User: The target is pyridoxine/pyridoxamine 5'-phosphate oxidase from Cyclobacteriaceae.

Target sequence: MLFEAINSIEEVFSEVIHELHRGALDRKHPFRFVVLSSLAGPDLESRYVVLRKVGKNLSFFFYTDSRSSKVSQLNSENRTSLLFFHPQKRVQIRVNGKAILHHQNDTSLKHWKNVQGEAQKAYNSTLSPGTEIKDPQEAFHWKEDLSNPVNFCVIEIQPDQIESLQLNGLEHLRIGFSLLEGEWQGKWLVP

Starting minibinder: SDEPTKKERHNLFDMFIYYVDEDDLEGIKELLRKIHSKGYMKYFQEIMDIFNDLYGVTEEEVLQ

The predicted pose of the binder on its target:
């Protein structure tokens, strides 16, 4: 379990935030794989995405192709939801917020540095193997065009609501957090 | 050895999570077949377990 009924609201928030950060740092953490929901016109679509980073201001970062349907959907309506589940701790965390899409900007280029090897080719599917370079020495220094991923997109989600539901035998615990005037405020809720 | 080096393990995992992000289940199956064909049986099972947990795809369906 992640928290107990005797914990203060501040303690629960700290535990939730720490666990979310662990999800971005530990490759085997269950929070690595997240369900992202987005609006598709009158419909809703959900799919797995991979948690890449949790920032200092509790922003959540994901990578994708700029031409994907999730990017198109988040461009049209930036409201989104994330669902995390830890099967061992038996805790569900739901995060609601707004998406900011980064494509060919300072943020996306900064995150591109975290992508190496064959994964660079995968994200740059329009860059075929054998992309031309002027001379062999440039292969060791790489041209800026080879470092500029035209299809790479970073999804940043800025949360405004977090809800945690922990299954604990017969006594489930639910707590909600809302961002109000720059401050997170928590309330115990009926499970 | 019969398992990937640390560098190879990270490269294979980065490809796996790329396919998850792009909702490319056939890409995951091909990656798992590649891991299996190289004899990486422990790593195959590790990735296979995640794939099954997320999508319900079985080892039999991957290897046919």
């Amino acid at each position: 379990m992640l928290f107990e009924a005797i914990n203060s609201i501040e303690e629960v928030f700290s535990e939730v935030i720490h666990e979310l950060h662990r999800g971005a740092l530990d490759r085997k953490h269950p929070f690595r794989f997240v369900v992202l929901s987005s609006l598709a016109g009158p419909d809703l679509e959900s799919r797995y995405v991979v948690l890449r980073k949790v920032g200092k201001n509790l922003s959540f970062f994901f990578y994708t192709d700029s031409r994907s349907s999730k990017v198109s959907q988040l461009n049209s309506e930036n409201r989104t939801s994330l669902l995390f589940f830890h099967p061992q701790k038996r805790v569900q965390i739901r995060v609601n917020g707004k998406a900011i899409l980064h494509h060919q900007n300072d943020t996306s280029l900064k995150h591109w540095k975290n992508v190496q090897g064959e994964a660079q080719k995968a994200y740059n599917s329009t860059l075929s193997p054998g992309t031309e370079i002027k001379d062999p020495q440039e292969a060791f220094h790489w041209k800026e065009d080879l470092s500029n991923p035209v299809n790479f997109c970073v999804i940043e989600i800025q949360p405004d609501q977090i809800e945690s539901l922990q299954l604990n035998g017969l006594e489930h615990l639910r707590i909600g957090f809302s961002l109000l005037e720059g401050e997170w405020q928590g309330k115990w809720l009926v499970p | 050895s019969d398992e990937p080096t640390k560098k190879e393990r990270h490269n294979l995992f980065d490809m796996f999570i790329y396919y998850v992000d792009e909702d490319d289940l056939e890409g995951i199956k091909e990656l798992l077949r590649k891991i299996h064909s190289k004899g990486y049986m422990k790593y195959f099972q590790e990735i296979m377990d995640i794939f099954n947990d997320l999508y319900g795809v079985t080892e039999e369906e991957v290897l046919q």

Expert: All structures here are computed models, and the effects on binding are predicted from them rather than measured.

User: What happens with the binder swaps His10Thr and Val20Ile?

Expert: Predicted binding is improved, and this candidate becomes the running best. Both swaps sit in helix 1. Ile20 meets the same target residues as valine, Phe33, Tyr48 and Val50, and its extra carbon may fill that hydrophobic patch better. Thr10 only grazes target Arg27, where histidine rested, and binder Ile17 loses contact with target Phe33. Neither swap can be credited alone.

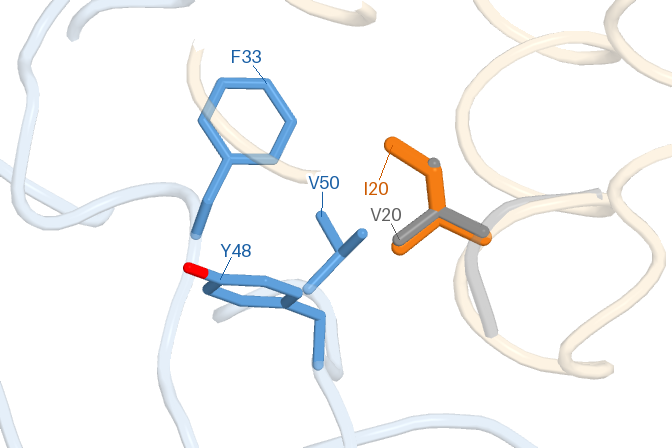
Val20Ile is shown with the old side chain gray, the new one orange, and target Phe33, Tyr48 and Val50 blue. Each close-up shows one of several predicted models, with close polar atoms joined by dashes; a bond that most other predictions lack is treated as absent in the text.

User: With those carried forward, what about Glu22Tyr and Glu46Asp?

Expert: Predicted binding is greatly reduced. Glu22, in helix 1, hydrogen-bonds to target Thr64 and the Asp65 backbone, while Glu46, in helix 3, forms a salt bridge with target Lys28. Neither replacement holds a lasting contact, and binder Asp21 lets go of target Val50. Tyrosine may fit the polar site poorly, and aspartate may be too short to reach the lysine.

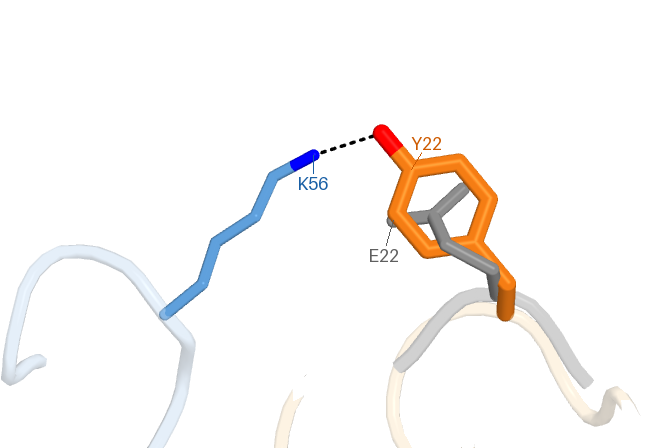
Glu22Tyr appears with target Lys56, the old binder overlaid on the new pose.

User: How do Ile17Glu and Lys34Tyr fare?

Expert: This candidate outperforms the running best in silico and replaces it. In helix 1, Ile17 lay against target Val50 and Arg52. Glu17 keeps the valine contact and forms salt bridges with target Arg27, Arg32 and Arg52, so an acid plausibly suits this positive cluster better. Binder Asp14 also pairs with target Arg27. In helix 2, Tyr34 reaches target Lys134, whereas Lys34 had no regular partner, so either swap could contribute.

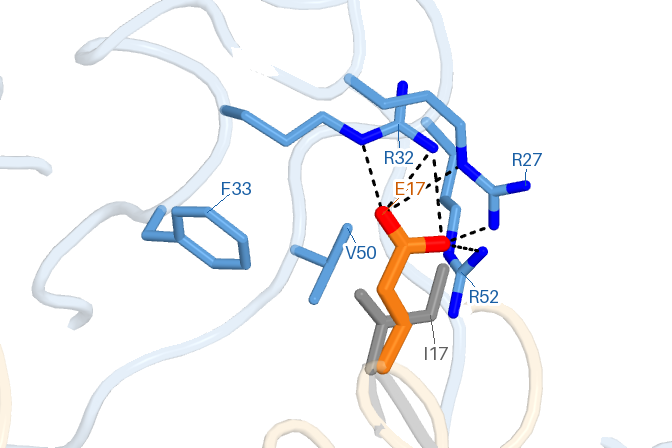
Ile17Glu is shown with target Arg27, Arg32, Phe33, Val50 and Arg52.

User: Building on that, what do Glu17Gln and Tyr19Phe do?

Expert: They are predicted to impair binding. Gln17 hydrogen-bonds to target Arg32 and touches Val50 and Arg52, but the salt bridges from binder positions 17 and 14 disappear. Phe19 gives up only a faint contact with target Thr131. Since glutamine is about the size of glutamate, the missing charge is the likelier cause.

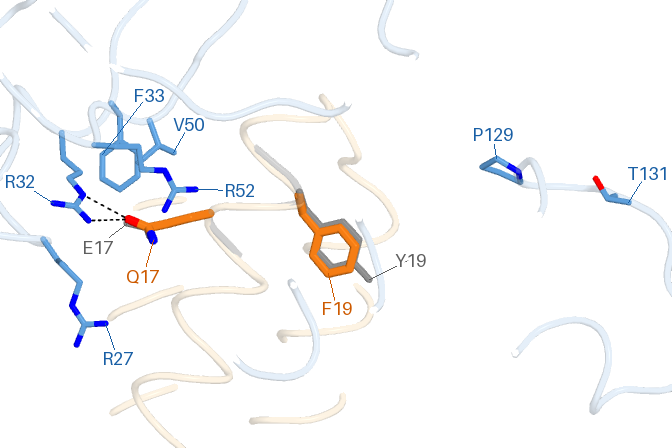
Glu17Gln and Tyr19Phe appear with target residues including Arg27, Arg32, Arg52 and Thr131.

User: And Glu17Ala with Asp24Ala?

Expert: The candidate underperforms in silico. Ala17 still touches target Val50 but cannot pair with the arginines, and binder Asp14 loses its bridge too, although Glu46 settles against target Lys28. Binder position 24 lies in a loop and has no persistent contact in either form, which again points toward the charge at 17.

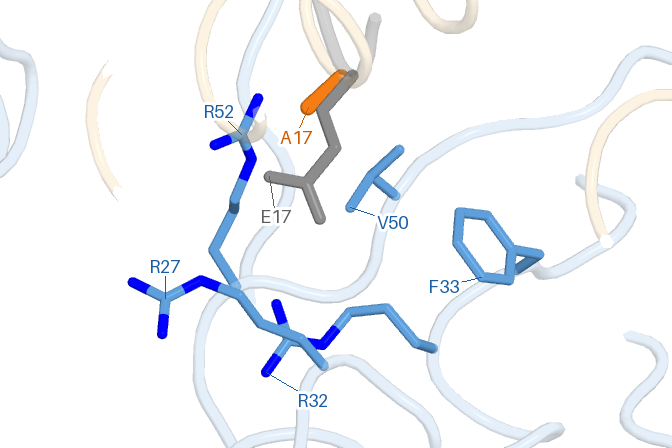
Glu17Ala is shown with target Arg27, Arg32, Phe33, Val50 and Arg52.

User: What about Asn11Glu and Tyr34Glu?

Expert: Predicted binding is essentially unchanged, so the running best stays. Asn11, in helix 1, only brushes target Gly117, Tyr34 leans on target Lys134, and neither glutamate finds a stable partner. The Tyr34 contact thus looks dispensable, suggesting that Glu17 supplied more of the earlier gain.

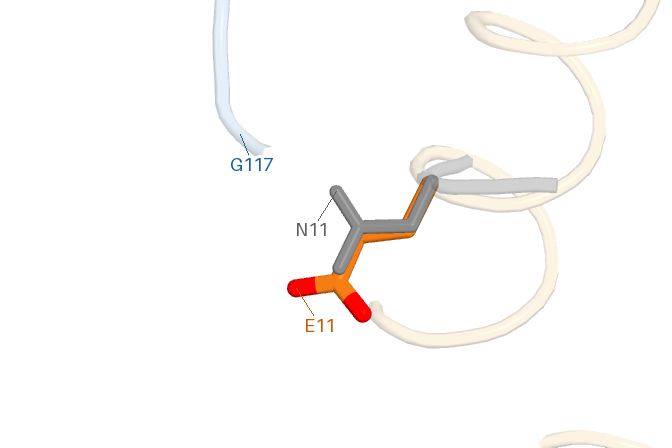
Asn11Glu appears with target Gly117.

User: How about Glu17Val and Tyr18Lys?

Expert: This pair is predicted to impair binding severely. The candidate cannot be placed reliably on the target, so its contacts are unknown. It gives up the Glu17 salt bridges and the Tyr18 ring that rests on target Ala122 and Tyr123. Adding a positive charge near an arginine-rich surface may compound those losses.

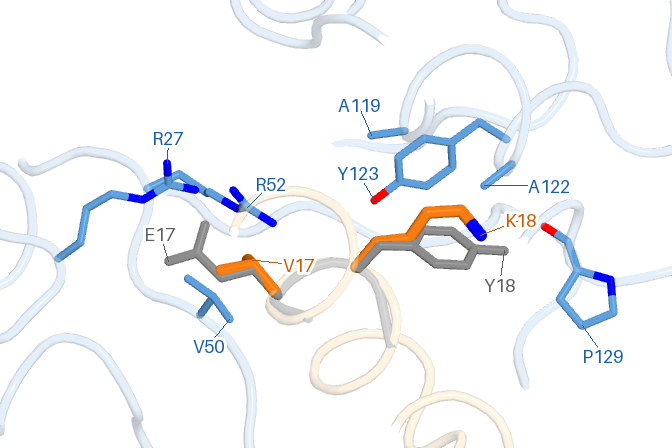
Glu17Val and Tyr18Lys are overlaid on the earlier pose, with target residues including Arg27, Arg52, Ala122 and Tyr123.

User: What comes of Met15Ala and Ile50Tyr?

Expert: Predicted binding is reduced. Met15, in helix 1, lies along target Glu118 and Ala119, and the short alanine loses both. In helix 3, Tyr50 meets target Phe33 as isoleucine did. The lost methionine packing is the more visible explanation, though the bulkier tyrosine could also cost something.

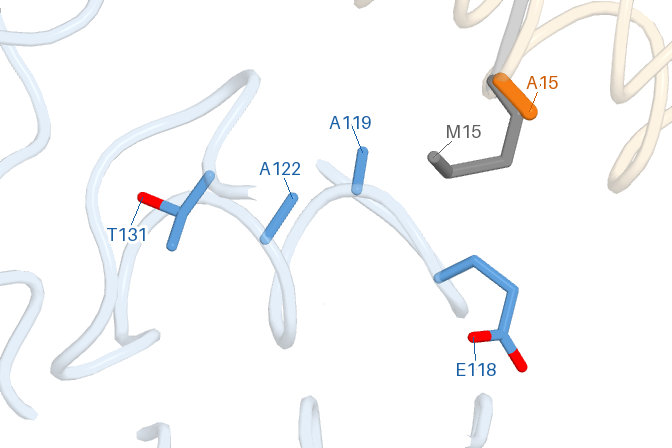
Met15Ala is shown with target Glu118, Ala119, Ala122 and Thr131.

User: And Glu17Tyr with Ile50Met?

Expert: In silico, this candidate underperforms the running best. Tyr17 hydrogen-bonds to target Arg32 and spreads over it, Phe33, Val50 and Arg52, while Met50 retains the contact with target Phe33. Target Arg27 gains a bridge to binder Glu46 but also sits near the like-charged binder Arg9. The bridges from positions 17 and 14 are gone, and broader packing apparently cannot replace them.

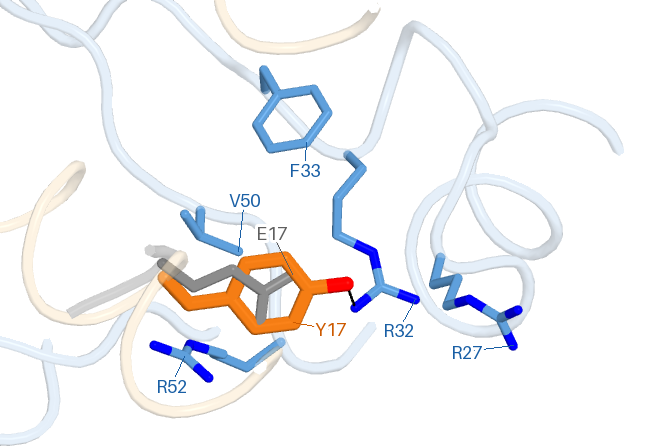
Glu17Tyr appears with target Arg27, Arg32, Phe33, Val50 and Arg52.

User: What do Asp21His and Glu46Leu do?

Expert: Predicted binding is sharply reduced. Asp21, in helix 1, hydrogen-bonds to the target's Val50 backbone and forms a salt bridge with Arg52. Histidine loses both interactions, despite touching more of the target and bonding to its Tyr63 backbone and Tyr123. Leu46 drops the bridge to target Lys28, so losing either acid may be responsible.

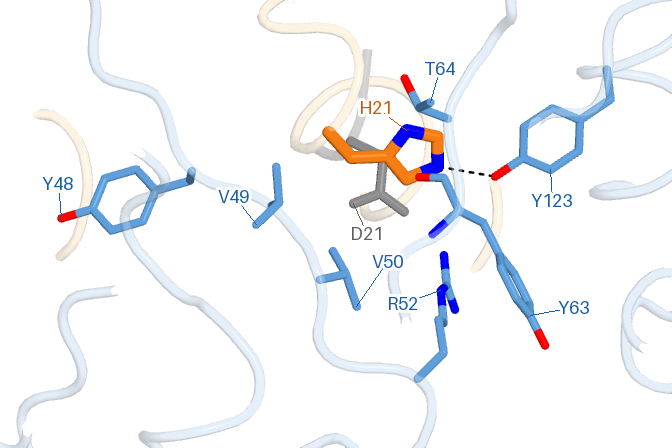
Asp21His is shown with target residues including Val50, Arg52, Tyr63 and Tyr123.

User: What if Asp21His comes with Glu22Asn instead?

Expert: That candidate underperforms by a wide margin in silico. The binder shifts, and His21 bonds to the target backbone at Val50 and Tyr63 but lacks the Arg52 bridge. Asn22 leaves target Thr64 and Asp65 for Pro129. New links from binder Asp14 to target Arg52 and Gln116, and from binder Tyr18 to target Asp65, seem unable to compensate.

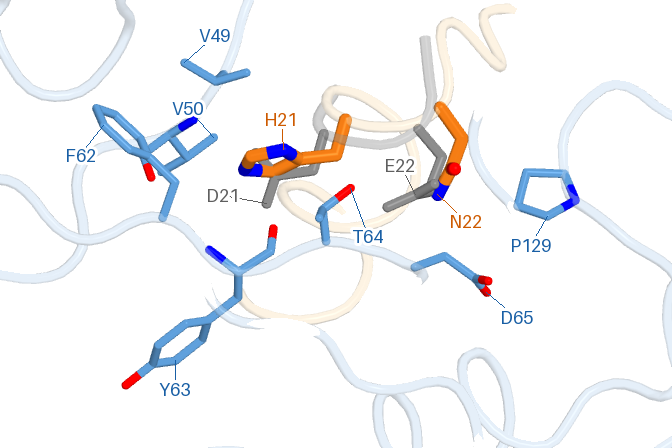
Asp21His and Glu22Asn appear with target residues including Val50, Tyr63, Thr64, Asp65 and Pro129.

User: How do Phe13Val and Asp21Phe fare?

Expert: They are predicted to impair binding greatly. No trustworthy bound arrangement emerges, so only the old contacts offer clues. Valine removes the helix 1 ring that lies against target Arg27, and Phe21 puts a large nonpolar group where aspartate made a hydrogen bond and a salt bridge.

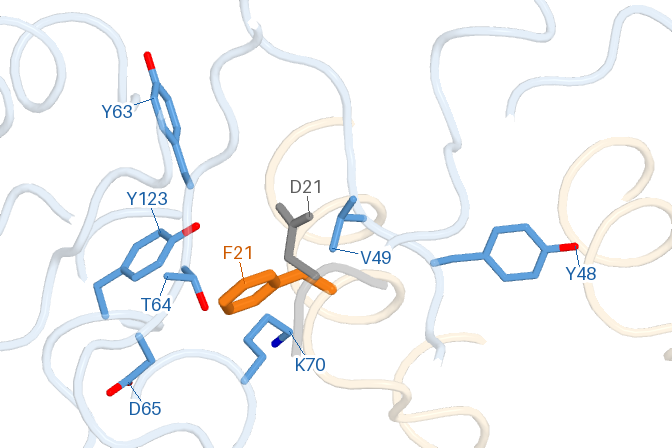
Asp21Phe is shown with target residues including Tyr48, Val49, Tyr63, Thr64 and Lys70.

User: What about Phe16Thr and Asp21Val?

Expert: Predicted binding is much reduced. Thr16, in helix 1, loses the aromatic contact with target Phe33. Val21 nestles among target Val49, Val50 and Thr64 and keeps its backbone bond to Lys70, but its side chain cannot make aspartate's polar interactions. Binder Ile20 and Glu22 also lose some packing, so the damage may extend along the helix.

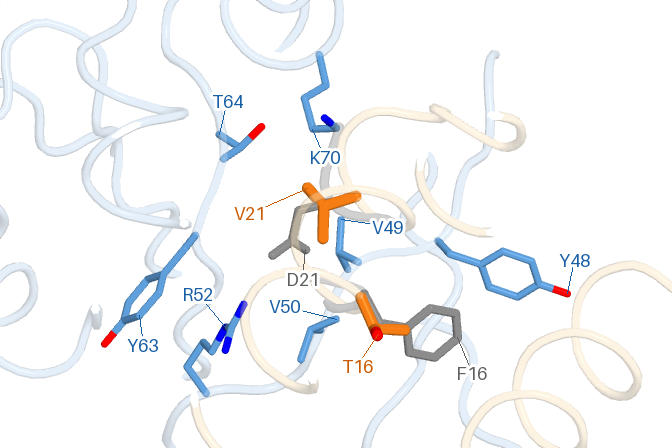
Asp21Val and Phe16Thr appear with target residues including Val49, Val50, Arg52 and Thr64.

User: And Asp21Asn with Tyr55Leu?

Expert: The candidate strongly underperforms in silico. Asn21 bonds to the target backbone at Val50 and Tyr63 but forms no bridge to Arg52. Leu55, in helix 3, meets target Tyr48 as tyrosine did. Binder Phe16 and Glu22 lose packing, while Asp14, Tyr18 and Glu22 gain polar contacts. Asparagine's similar shape suggests that charge matters at 21, though Leu55 may share the blame.

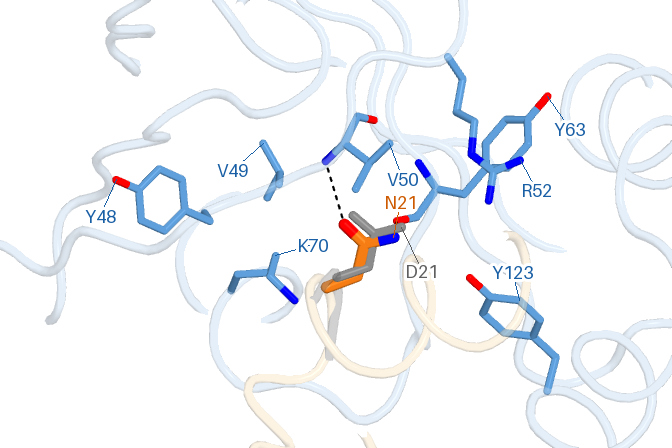
Asp21Asn is shown with target residues including Val50, Arg52, Tyr63 and Lys70.

User: What happens with Glu17Tyr and Ile20Tyr?

Expert: Predicted binding is heavily reduced, and the binder's placement is uncertain. Tyr17 gave a milder decline alongside Met50, so suspicion falls on Tyr20. Its ring may be too large for the space isoleucine fills among target Phe33, Tyr48 and Val50.

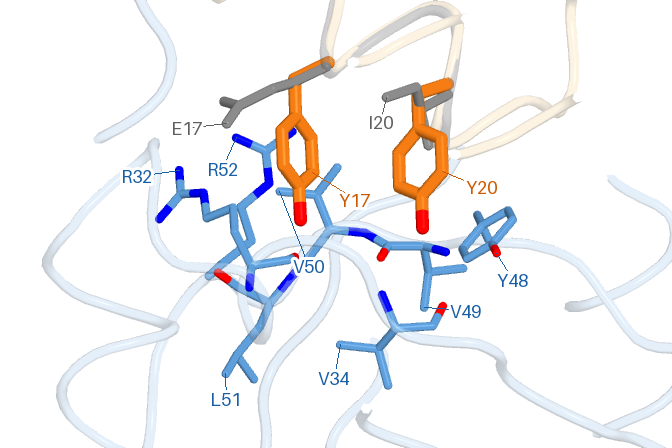
Glu17Tyr and Ile20Tyr are overlaid on the earlier pose, with target residues including Arg32, Tyr48, Val50 and Arg52.

User: How about Phe13Tyr and Asp14Ala?

Expert: Predicted binding is about the same, and the running best stands. Tyr13 keeps the ring against target Arg27 and adds a hydrogen bond to its backbone. Ala14 trades the salt bridge to that arginine for contact with target Gln116. Either the effects offset each other or neither matters much.

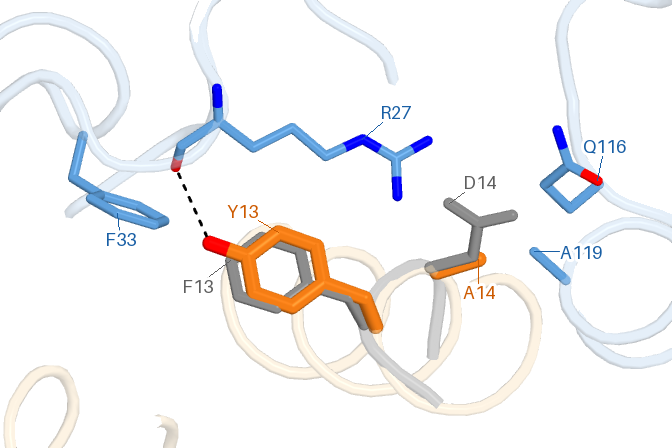
Phe13Tyr and Asp14Ala appear with target Arg27, Phe33, Gln116 and Ala119.

User: What do Phe16Ser and Tyr55Phe do?

Expert: The swaps are predicted to impair binding drastically, and the modelled complex is too uncertain to read contacts from. Phe55 retains a ring that could still meet target Tyr48, whereas the small, polar Ser16 removes the ring resting on target Phe33. That makes position 16 the likelier cause, though it is not isolated.

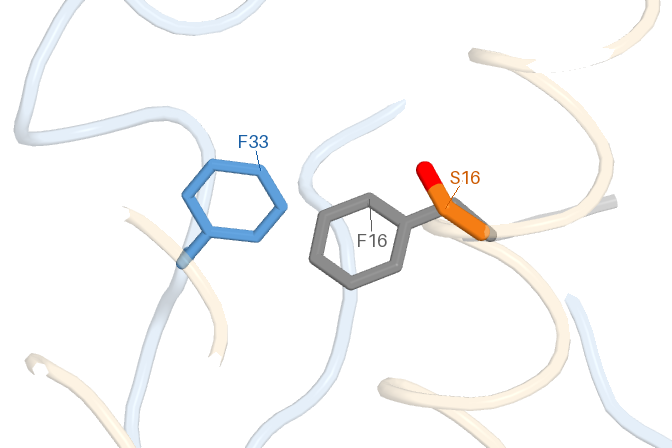
Phe16Ser is overlaid on the earlier pose, with target Phe33.

User: Which design is best overall, and what does this target want?

Expert: The best carries His10Thr, Ile17Glu, Val20Ile and Lys34Tyr. Its predicted binding is greatly improved over the start, and its interface is modelled with confidence.

Final sequence: SDEPTKKERTNLFDMFEYYIDEDDLEGIKELLRYIHSKGYMKYFQEIMDIFNDLYGVTEEEVLQ

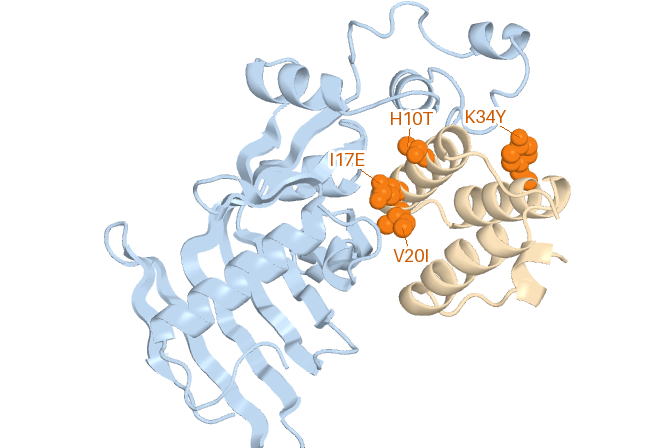
The whole final complex shows the target in pale blue, the binder in pale orange, and side chains that differ from the start as orange spheres.

The predictions favor acids on binder helix 1: Glu17 facing target Arg27, Arg32 and Arg52; Asp21 engaging target Arg52 and the Val50 backbone; and Glu22 bonding to target Thr64 and the Asp65 backbone.

Around them, the predictions favor hydrophobic packing: an aromatic Phe16 on target Phe33, a medium aliphatic Ile20 among target Phe33, Tyr48 and Val50, and Met15 and Tyr18 along the target's helical stretch from Glu118 to Tyr123. From helix 3, binder Ile50, Leu54 and Tyr55 help cover target Phe33 and Tyr48, while Glu46 pairs with target Lys28. Binder positions 11, 14 and 34 appear more tolerant, and 13 accepts tyrosine.

Because the swaps come in pairs, these single-position preferences are inferences. The predictions argue against neutralizing 17, 21 or 22, putting a small polar residue at 16 or a large ring at 20, and giving up a well-placed charge merely to touch more of the target.